The target was a bacterial protein of the YhcH/YjgK/YiaL family.

Target sequence: MIYDSLVNFCDYLCLHPHFKSVHAFIKENNMAAMAEGKYEVNNQGAFVLISEYNTKEISEGFIECHRKYIDIQILLEGRERIGICNILECKEYPYDPDKDLQKLAGEVSFIKMAPEHFVIFFPRDGHMTQIKCGDFPEKVRKVVFKVPILSLTS

Starting binder: QPIIILTGPGNAELYRLFLLGMLFGVRLTEEEFAKMEKFIRETIAPEYREFYLEQIRELKEKQQQ

In silico complex, binder last:
């Protein structure tokens, strides 16, 4: 897991050949003006999801991880907390290959997701998202880049 | 201040060594470079290997300054 300011995103381009495409997409598009939906980032399987939702209680959340894609998440509007799980201390539920989703159970530590910041969740990074920061739900507009893994799969 | 946690299974060791060398200025050993090159050859899909090998070459050149 990596959490940093967007101004530092270029420091992480060495980690994946398609992170340049993500960086270019961020610079070349006014994402705040884009409709909810799915958009291609490159012709090699990277894409972005733009969505809106209201934040929720911790009791309504669940811990998840992925296996096929790296997540790069950015808040365009609103605030949320992100729960981070130590995967070695979590119970693992069965992986759903159609959704690229595995649920986990365990303790989380929270960080606040700020505007003008990004989070990278690598495959098997346990995370709980969409959790309210204050006493009341907030509207959030979020971008999730999905970047394919480069490893030979099992 | 960034938060960086690279402790899971998979590519985490490769990413950790790149960030230590590239971002944090840690001088990597020949053994660490050999480990990275072995992992790339054995685990990274063939079409992406040259990307990582180029990053290793750049890091080696930086360390020899």
């Amino acid at each position: 897991m990596i959490y940093d300011s967007l101004v530092n995103f270029c420091d992480y381009l060495c980690l994946h050949p398609h992170f340049k495409s993500v960086h270019a997409f961020i610079k070349e598009n006014n994402m705040a003006a884009m409709a909810e939906g799915k958009y291609e980032v490159n012709n090699q399987g990277a894409f972005v999801l733009i969505s809106e939702y209201n934040t929720k209680e911790i009791s309504e959340g669940f811990i998840e991880c992925h296996r096929k894609y790296i997540d790069i998440q950015i808040l365009l509007e609103g605030r949320e907390r992100i729960g981070i799980c130590n995967i070695l201390e979590c119970k693992e539920y069965p992986y759903d290959p159609d959704k690229d989703l595995q649920k986990l159970a365990g303790e989380v530590s929270f960080i606040k997701m700020a505007p003008e910041h990004f989070v990278i969740f690598f495959p098997r990074d346990g995370h709980m998202t969409q959790i309210k920061c204050g006493d009341f739900p907030e509207k959030v507009r979020k971008v999730v880049f999905k970047v394919p893994i480069l490893s030979l799969t099992s | 201040q960034p938060i960086i946690i690279l402790t899971g299974p998979g590519n985490a060791e490769l990413y950790r060594l790149f960030l230590l060398g590239m971002l944090f200025g840690v001088r990597l050993t020949e053994e660490e470079f050999a480990k990275m090159e072995k992992f790339i050859r054995e685990t990274i899909a063939p079409e992406y290997r040259e990307f990582y090998l180029e990053q290793i070459r750049e890091l080696k050149e930086k360390q020899q300054q």

Every structure here was computed, and every statement about binding was inferred from those predictions rather than measured.

We begin with I4F+L6P. In the starting binder, I4 lay in the strand against target I2, and L6, in the loop just beyond, rested on target F122. What the pair produced, where the target is concerned, was far weaker predicted binding. The model could no longer place the binder with confidence. Phenylalanine may have been too bulky, or proline, with its constrained backbone and missing amide hydrogen, may have distorted the exit from the strand. The starting design remained the running best.

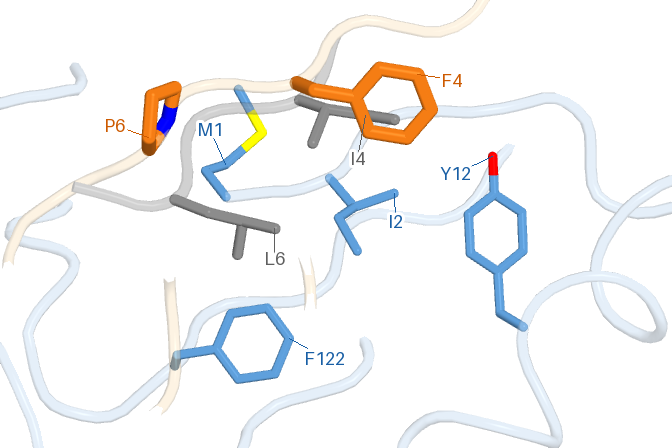
I4F+L6P near target M1, I2, Y12 and F122, with old side chains in gray, new ones in orange and target residues in blue. These views use one predicted model apiece and draw its polar contacts as dashes; only those that persist from model to model count as bonds in the text.

Next came L19E+Y52K. Binder L19, in the first helix, touched target Y12 and L15. Binder Y52, in the third helix, touched target L15 and L150 and hydrogen-bonded to the backbone of that L15. As a result of these mutations, predicted affinity fell steeply. Again no reliable pose emerged. Both mutations put charges against greasy side chains, where the cost of shedding water would probably go unpaid.

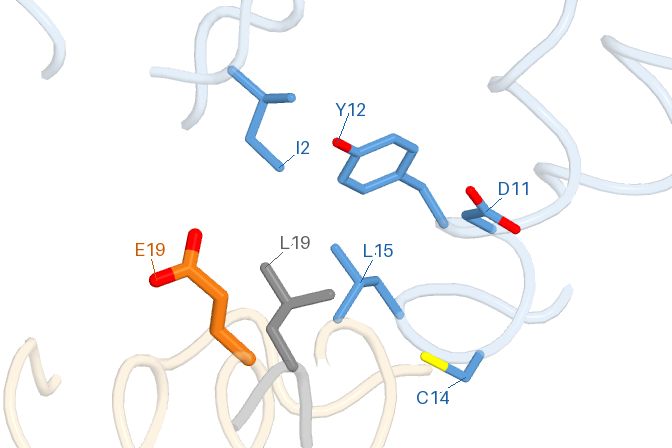
L19E, laid onto the earlier design's pose, near target Y12 and L15.

Then consider L23V+Y52L, which exchanged that same tyrosine along with a first-helix leucine lying against target D11 and Y12. The predicted binding outlook was strongly negative. V23 only grazed target D11. L52 kept target L150 but lost both the contact and the hydrogen bond with target L15. Binder I44 and Y48 picked up contacts, yet the shorter side chains apparently gave up more. Being hydrophobic did not seem to be enough.

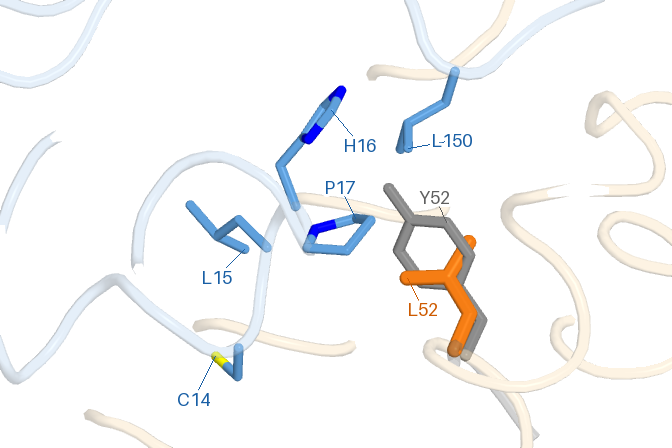
Y52L near target L15, P17 and L150.

Another candidate was P2V+L19M+A45H. Binder P2 sat against target D4, L19 against target Y12 and L15, and A45, in the loop before the third helix, made a backbone-to-backbone hydrogen bond with target L150. What this set produced was much weaker predicted binding. V2 still met target D4, but M19 traded target Y12 for I2. H45 lost the backbone bond and only brushed target S151 and L152, while binder L6 came away from target F122. A larger residue at 45 may have kept the two backbones apart, though the damage could have been shared.

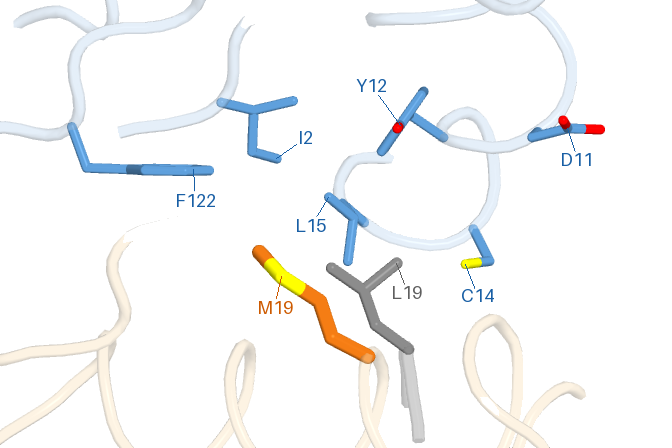
L19M near target I2, Y12 and L15.

In L6F+F51Y, the residues replaced were the leucine on target F122 and a third-helix phenylalanine covering target C14, H16 and P17. With these two mutations, predicted affinity dropped sharply. F6 hardly reached target F122. Y51 made a hydrogen bond to the backbone of target L13 but left C14, and binder I3 and Y52 lost their packing with target M1 and L15, respectively. Binder T7 did find target N86. The new hydrogen bond, it seems, could not make up for the lost nonpolar contact.

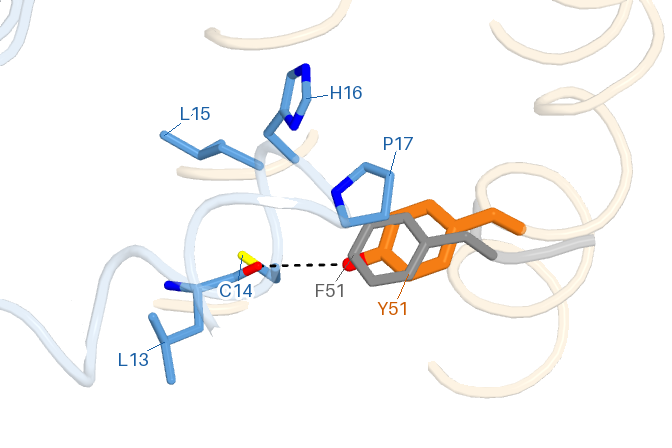
F51Y near target L13, C14, H16 and P17.

Now take T7D+R27K+E32D. Binder T7 and R27 sat in loops and E32 in the second helix, and none had a steady contact with the target. Here the predicted binding outlook was positive, and the candidate became the running best. The new residues made no steady contact either, so the contacts did not explain the gain. An effect on the binder's own fold was possible, but no single mutation could be credited.

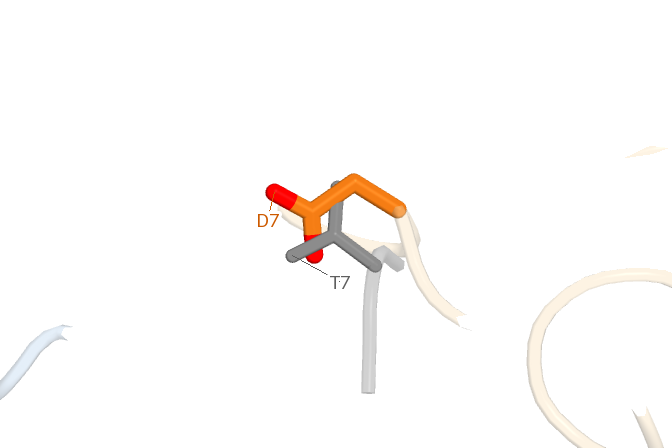
T7D, with no target residue close enough to be drawn.

On that background came F18L+M22F, both in the first helix. In the running best, F18 only skimmed target C14 and L15, and M22 only skimmed C14. What this exchange produced was tighter predicted binding, and both mutations were carried forward. L18 settled against target C14 and L15, F22 against C14, and binder Y48 gained target H18. Moving the aromatic ring one turn along the helix probably fitted the surface around the cysteine better, although the two mutations were never tested apart.

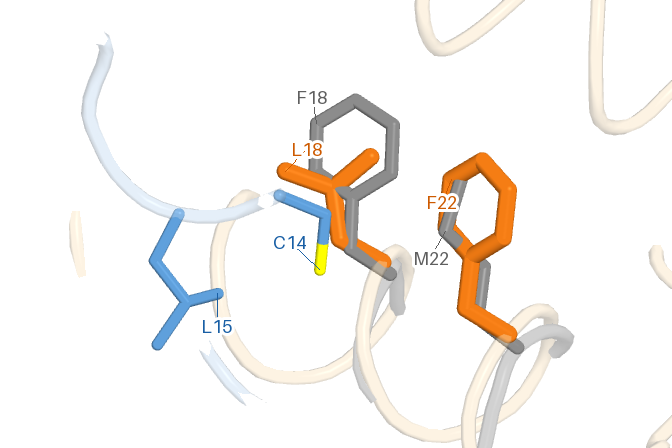
F18L+M22F near target C14 and L15.

The next candidate was L23M+Y52N. Binder L23 spanned target D11 and Y12, while Y52 by now touched target P17 as well as L15 and L150, its hydrogen bond intact. As a result of the pair, predicted affinity decreased greatly. M23 held only target Y12, and N52 scarcely reached target L150. Binder P9 gained target R124, but a hydrogen bond from binder N11 to target S151 disappeared. Asparagine can donate a hydrogen bond, yet it presumably lacked the reach and the broad face of tyrosine.

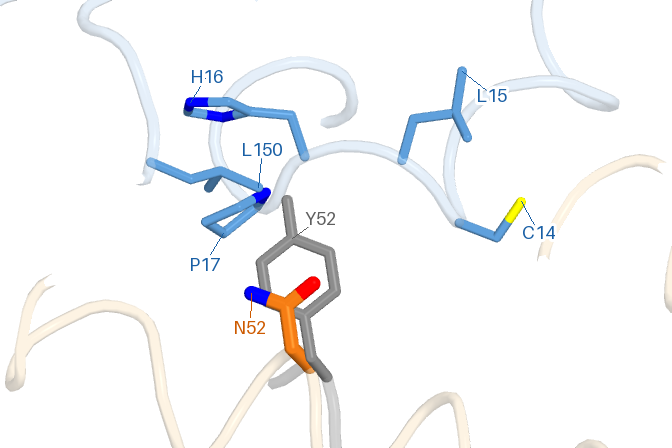
Y52N near target L15, P17 and L150.

L19F+A45E+Y52R changed the leucine on target Y12 and L15, the alanine bonded to the backbone of target L150, and the tyrosine bridging target L15, P17 and L150. The outlook for predicted binding was distinctly poor, by a wide margin. No trustworthy arrangement of the complex was found, leaving no new contacts to read. Arginine has length and hydrogen-bond donors, but its charge probably suited this nonpolar patch badly. The extra bulk at 19 and 45 may also have contributed.

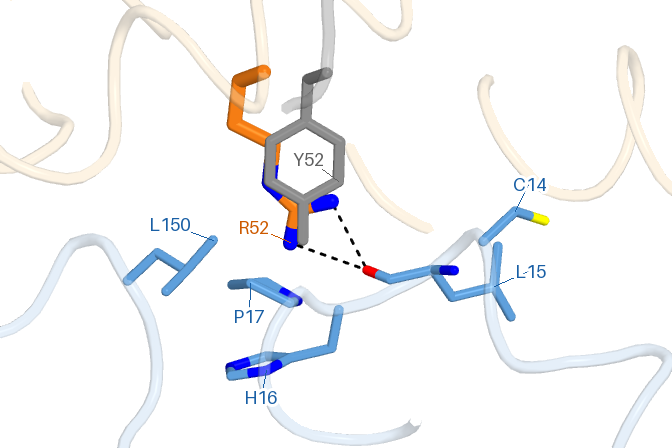
Y52R near target L15, P17 and L150.

With P2M+L23H+I44W, the old residues were the proline on target D4, the leucine on target D11 and Y12, and a loop isoleucine resting on target L150. What these mutations produced was far weaker modelled binding. M2 and W44 kept their partners, while H23 lost target Y12. Binder E42 and T43 formed hydrogen bonds with target T153, but the bonds from binder A45 to target L150 and from binder N11 to target S151 broke, and binder Y48 left target P17. That suggested a shifted grip on the target's tail, perhaps forced by the large tryptophan.

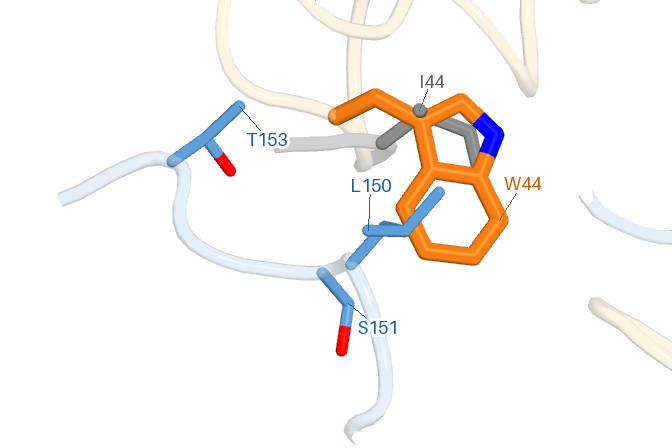
I44W near target L150, S151 and T153.

Then came I5M+P46I. Binder I5 paired its backbone with that of target M1, and P46, at the start of the third helix, lightly touched target L152. After these mutations, predicted affinity held about level, and the running best stayed as it was. M5 kept the backbone bond and added contacts with target M1 and I84. I46 had no steady partner, and binder Y48 lost target H18. Gains and losses may have cancelled, or neither side chain may have mattered much.

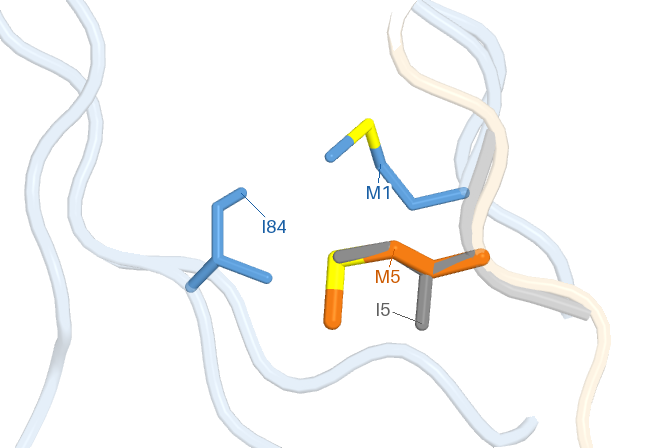
I5M near target M1 and I84.

I5N+F51L altered the same strand position, together with the phenylalanine over target C14, H16 and P17. Its predicted binding outlook was heavily negative. N5 preserved the backbone bond to target M1, but L51 retained only target P17. A new hydrogen bond from binder Q55 to the backbone of target C14 did not rescue it. The lost ring was the more visible suspect, although asparagine is also a poorer strand former than isoleucine.

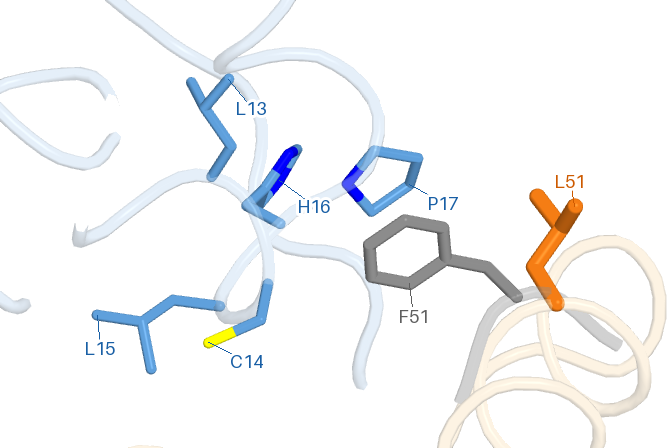
F51L near target C14, H16 and P17.

Consider next P2S+L19I, again replacing the proline on target D4 and the leucine on target Y12 and L15. What the two produced was weaker predicted binding, a clear loss though not a drastic one. S2 stayed against target D4. I19 kept target L15 but exchanged Y12 for I2, just as methionine had. Isoleucine has the same atoms as leucine, so shape probably mattered here, with leucine better placed to reach the target's tyrosine.

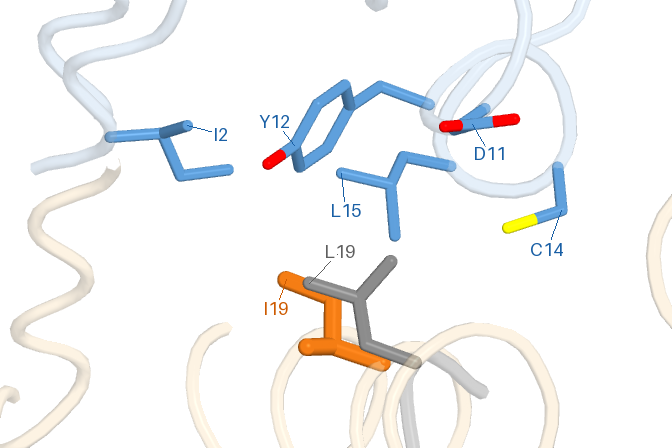
L19I near target I2, Y12 and L15.

In Y15L+T43E+Q64A, binder Y15 had lain in the first helix against target L15 and F122. T43, in the second helix, had a backbone bond with target L152, and Q64, near the binder's end, had no steady contact. As a result of this set, predicted affinity increased, and it became the running best. Binder L15 kept both of the tyrosine's partners and added target L150. E43 preserved the backbone bond, and A64 stayed out of contact. Binder N11 gained packing with target L150 and binder Y48 with target H16, while binder L18 lost target L15. The smaller leucine plausibly let the target's tail nestle closer, but its effect was not isolated.

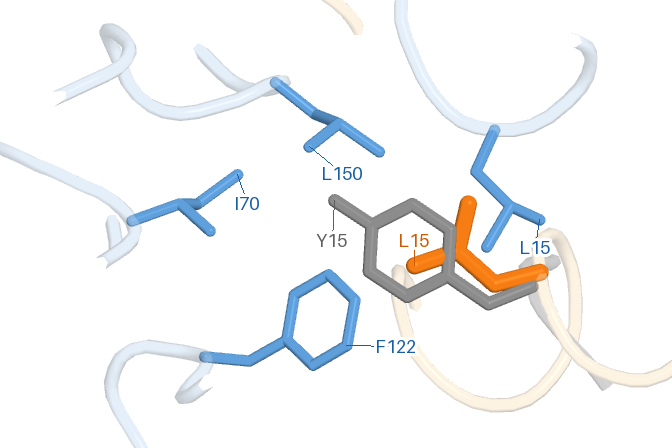
Y15L near target L15, I70, F122 and L150.

P2N+L15F+F51M followed. It replaced the proline on target D4, the new leucine among target L15, F122 and L150, and the phenylalanine over target C14, H16 and P17. The predicted outlook for binding was much worse. N2 added a hydrogen bond to target Y12, and binder L18 regained target L15. However, F15 lost target L150, M51 kept only target P17, and the recent gains at binder N11 and Y48 vanished. A ring at 15 again went without the L150 contact, and flexible methionine apparently could not replace the flat ring at 51.

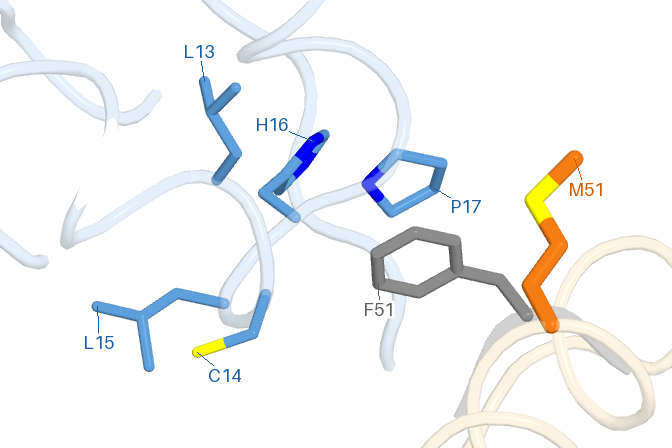
F51M near target C14, H16 and P17.

And then there was I44A+A45E+F51I. Binder I44 leaned on target L150, A45 bonded to its backbone, and F51 covered target C14, H16 and P17. What this candidate produced was far weaker predicted binding. A44 barely reached target L150, E45 lost the backbone bond and lay against target S151, and I51 held only target P17. Binder L15, N11 and P46 also lost interactions with the target's tail, though binder L18 regained target L15. Two neighbouring parts of the interface had probably loosened together, and the mutations were not kept.

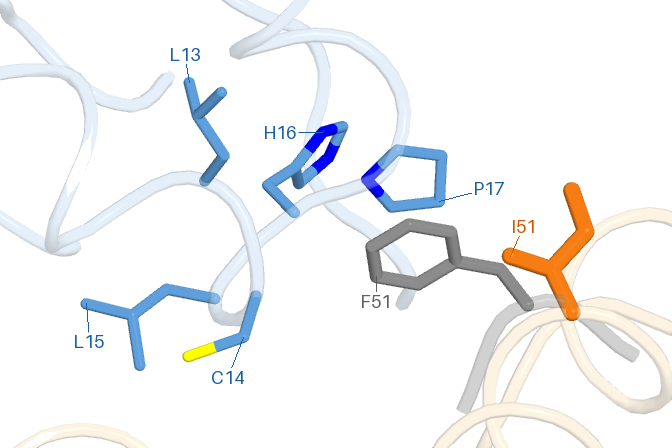
F51I near target C14, H16 and P17.

The best design overall therefore carried T7D+Y15L+F18L+M22F+R27K+E32D+T43E+Q64A. It had a confidently modelled interface and was predicted to bind far better than the start.

Final binder: QPIIILDGPGNAELLRLLLLGFLFGVKLTEEDFAKMEKFIREEIAPEYREFYLEQIRELKEKQAQ

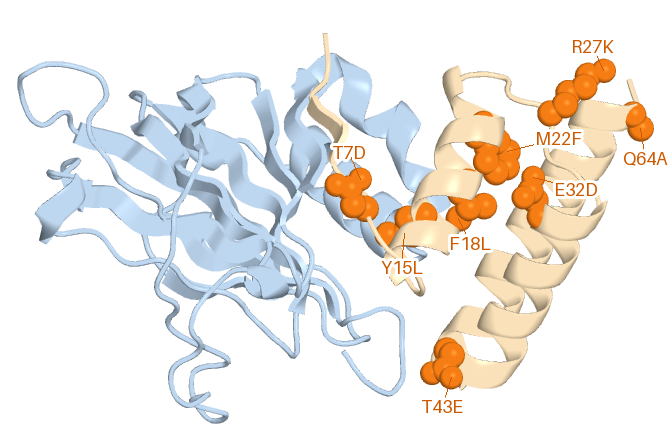
The whole final complex, with the target in pale blue, the binder in pale orange and the side chains that differ from the start as orange spheres.

So what did the predictions favor against this target? They favored backbone pairing at both ends of its chain: binder I3 and I5 with target Y3 and M1, and binder positions 43 and 45 with target L152 and L150. Positions 5 and 43 tolerated a different side chain, whereas 45 fared best as a small alanine. Beside those bonds, binder I4, L6 and I44 supplied medium-sized nonpolar side chains for target I2, F122 and L150, and binder N11 hydrogen-bonded to target S151.

In between, the predictions favored closely fitted hydrophobic residues. The first helix did best with leucine at 15 for target L15, F122 and L150, leucines at 19 and 23 for target Y12, and L18 with F22 for target C14. The third helix relied on aromatics: Y48 along target H16, P17, H18 and L150, F51 over target C14, H16 and P17, and Y52 with its ring on target L15, P17 and L150 and its hydroxyl on the backbone of L15.

Since mutations always came in groups, the warnings rest on recurring patterns. The predictions argued against charges at 19 or 52, larger residues at 45, and replacements for L19, L23, F51 or Y52, even conservative ones. They also gave little reason to trade that packing for a new hydrogen bond elsewhere.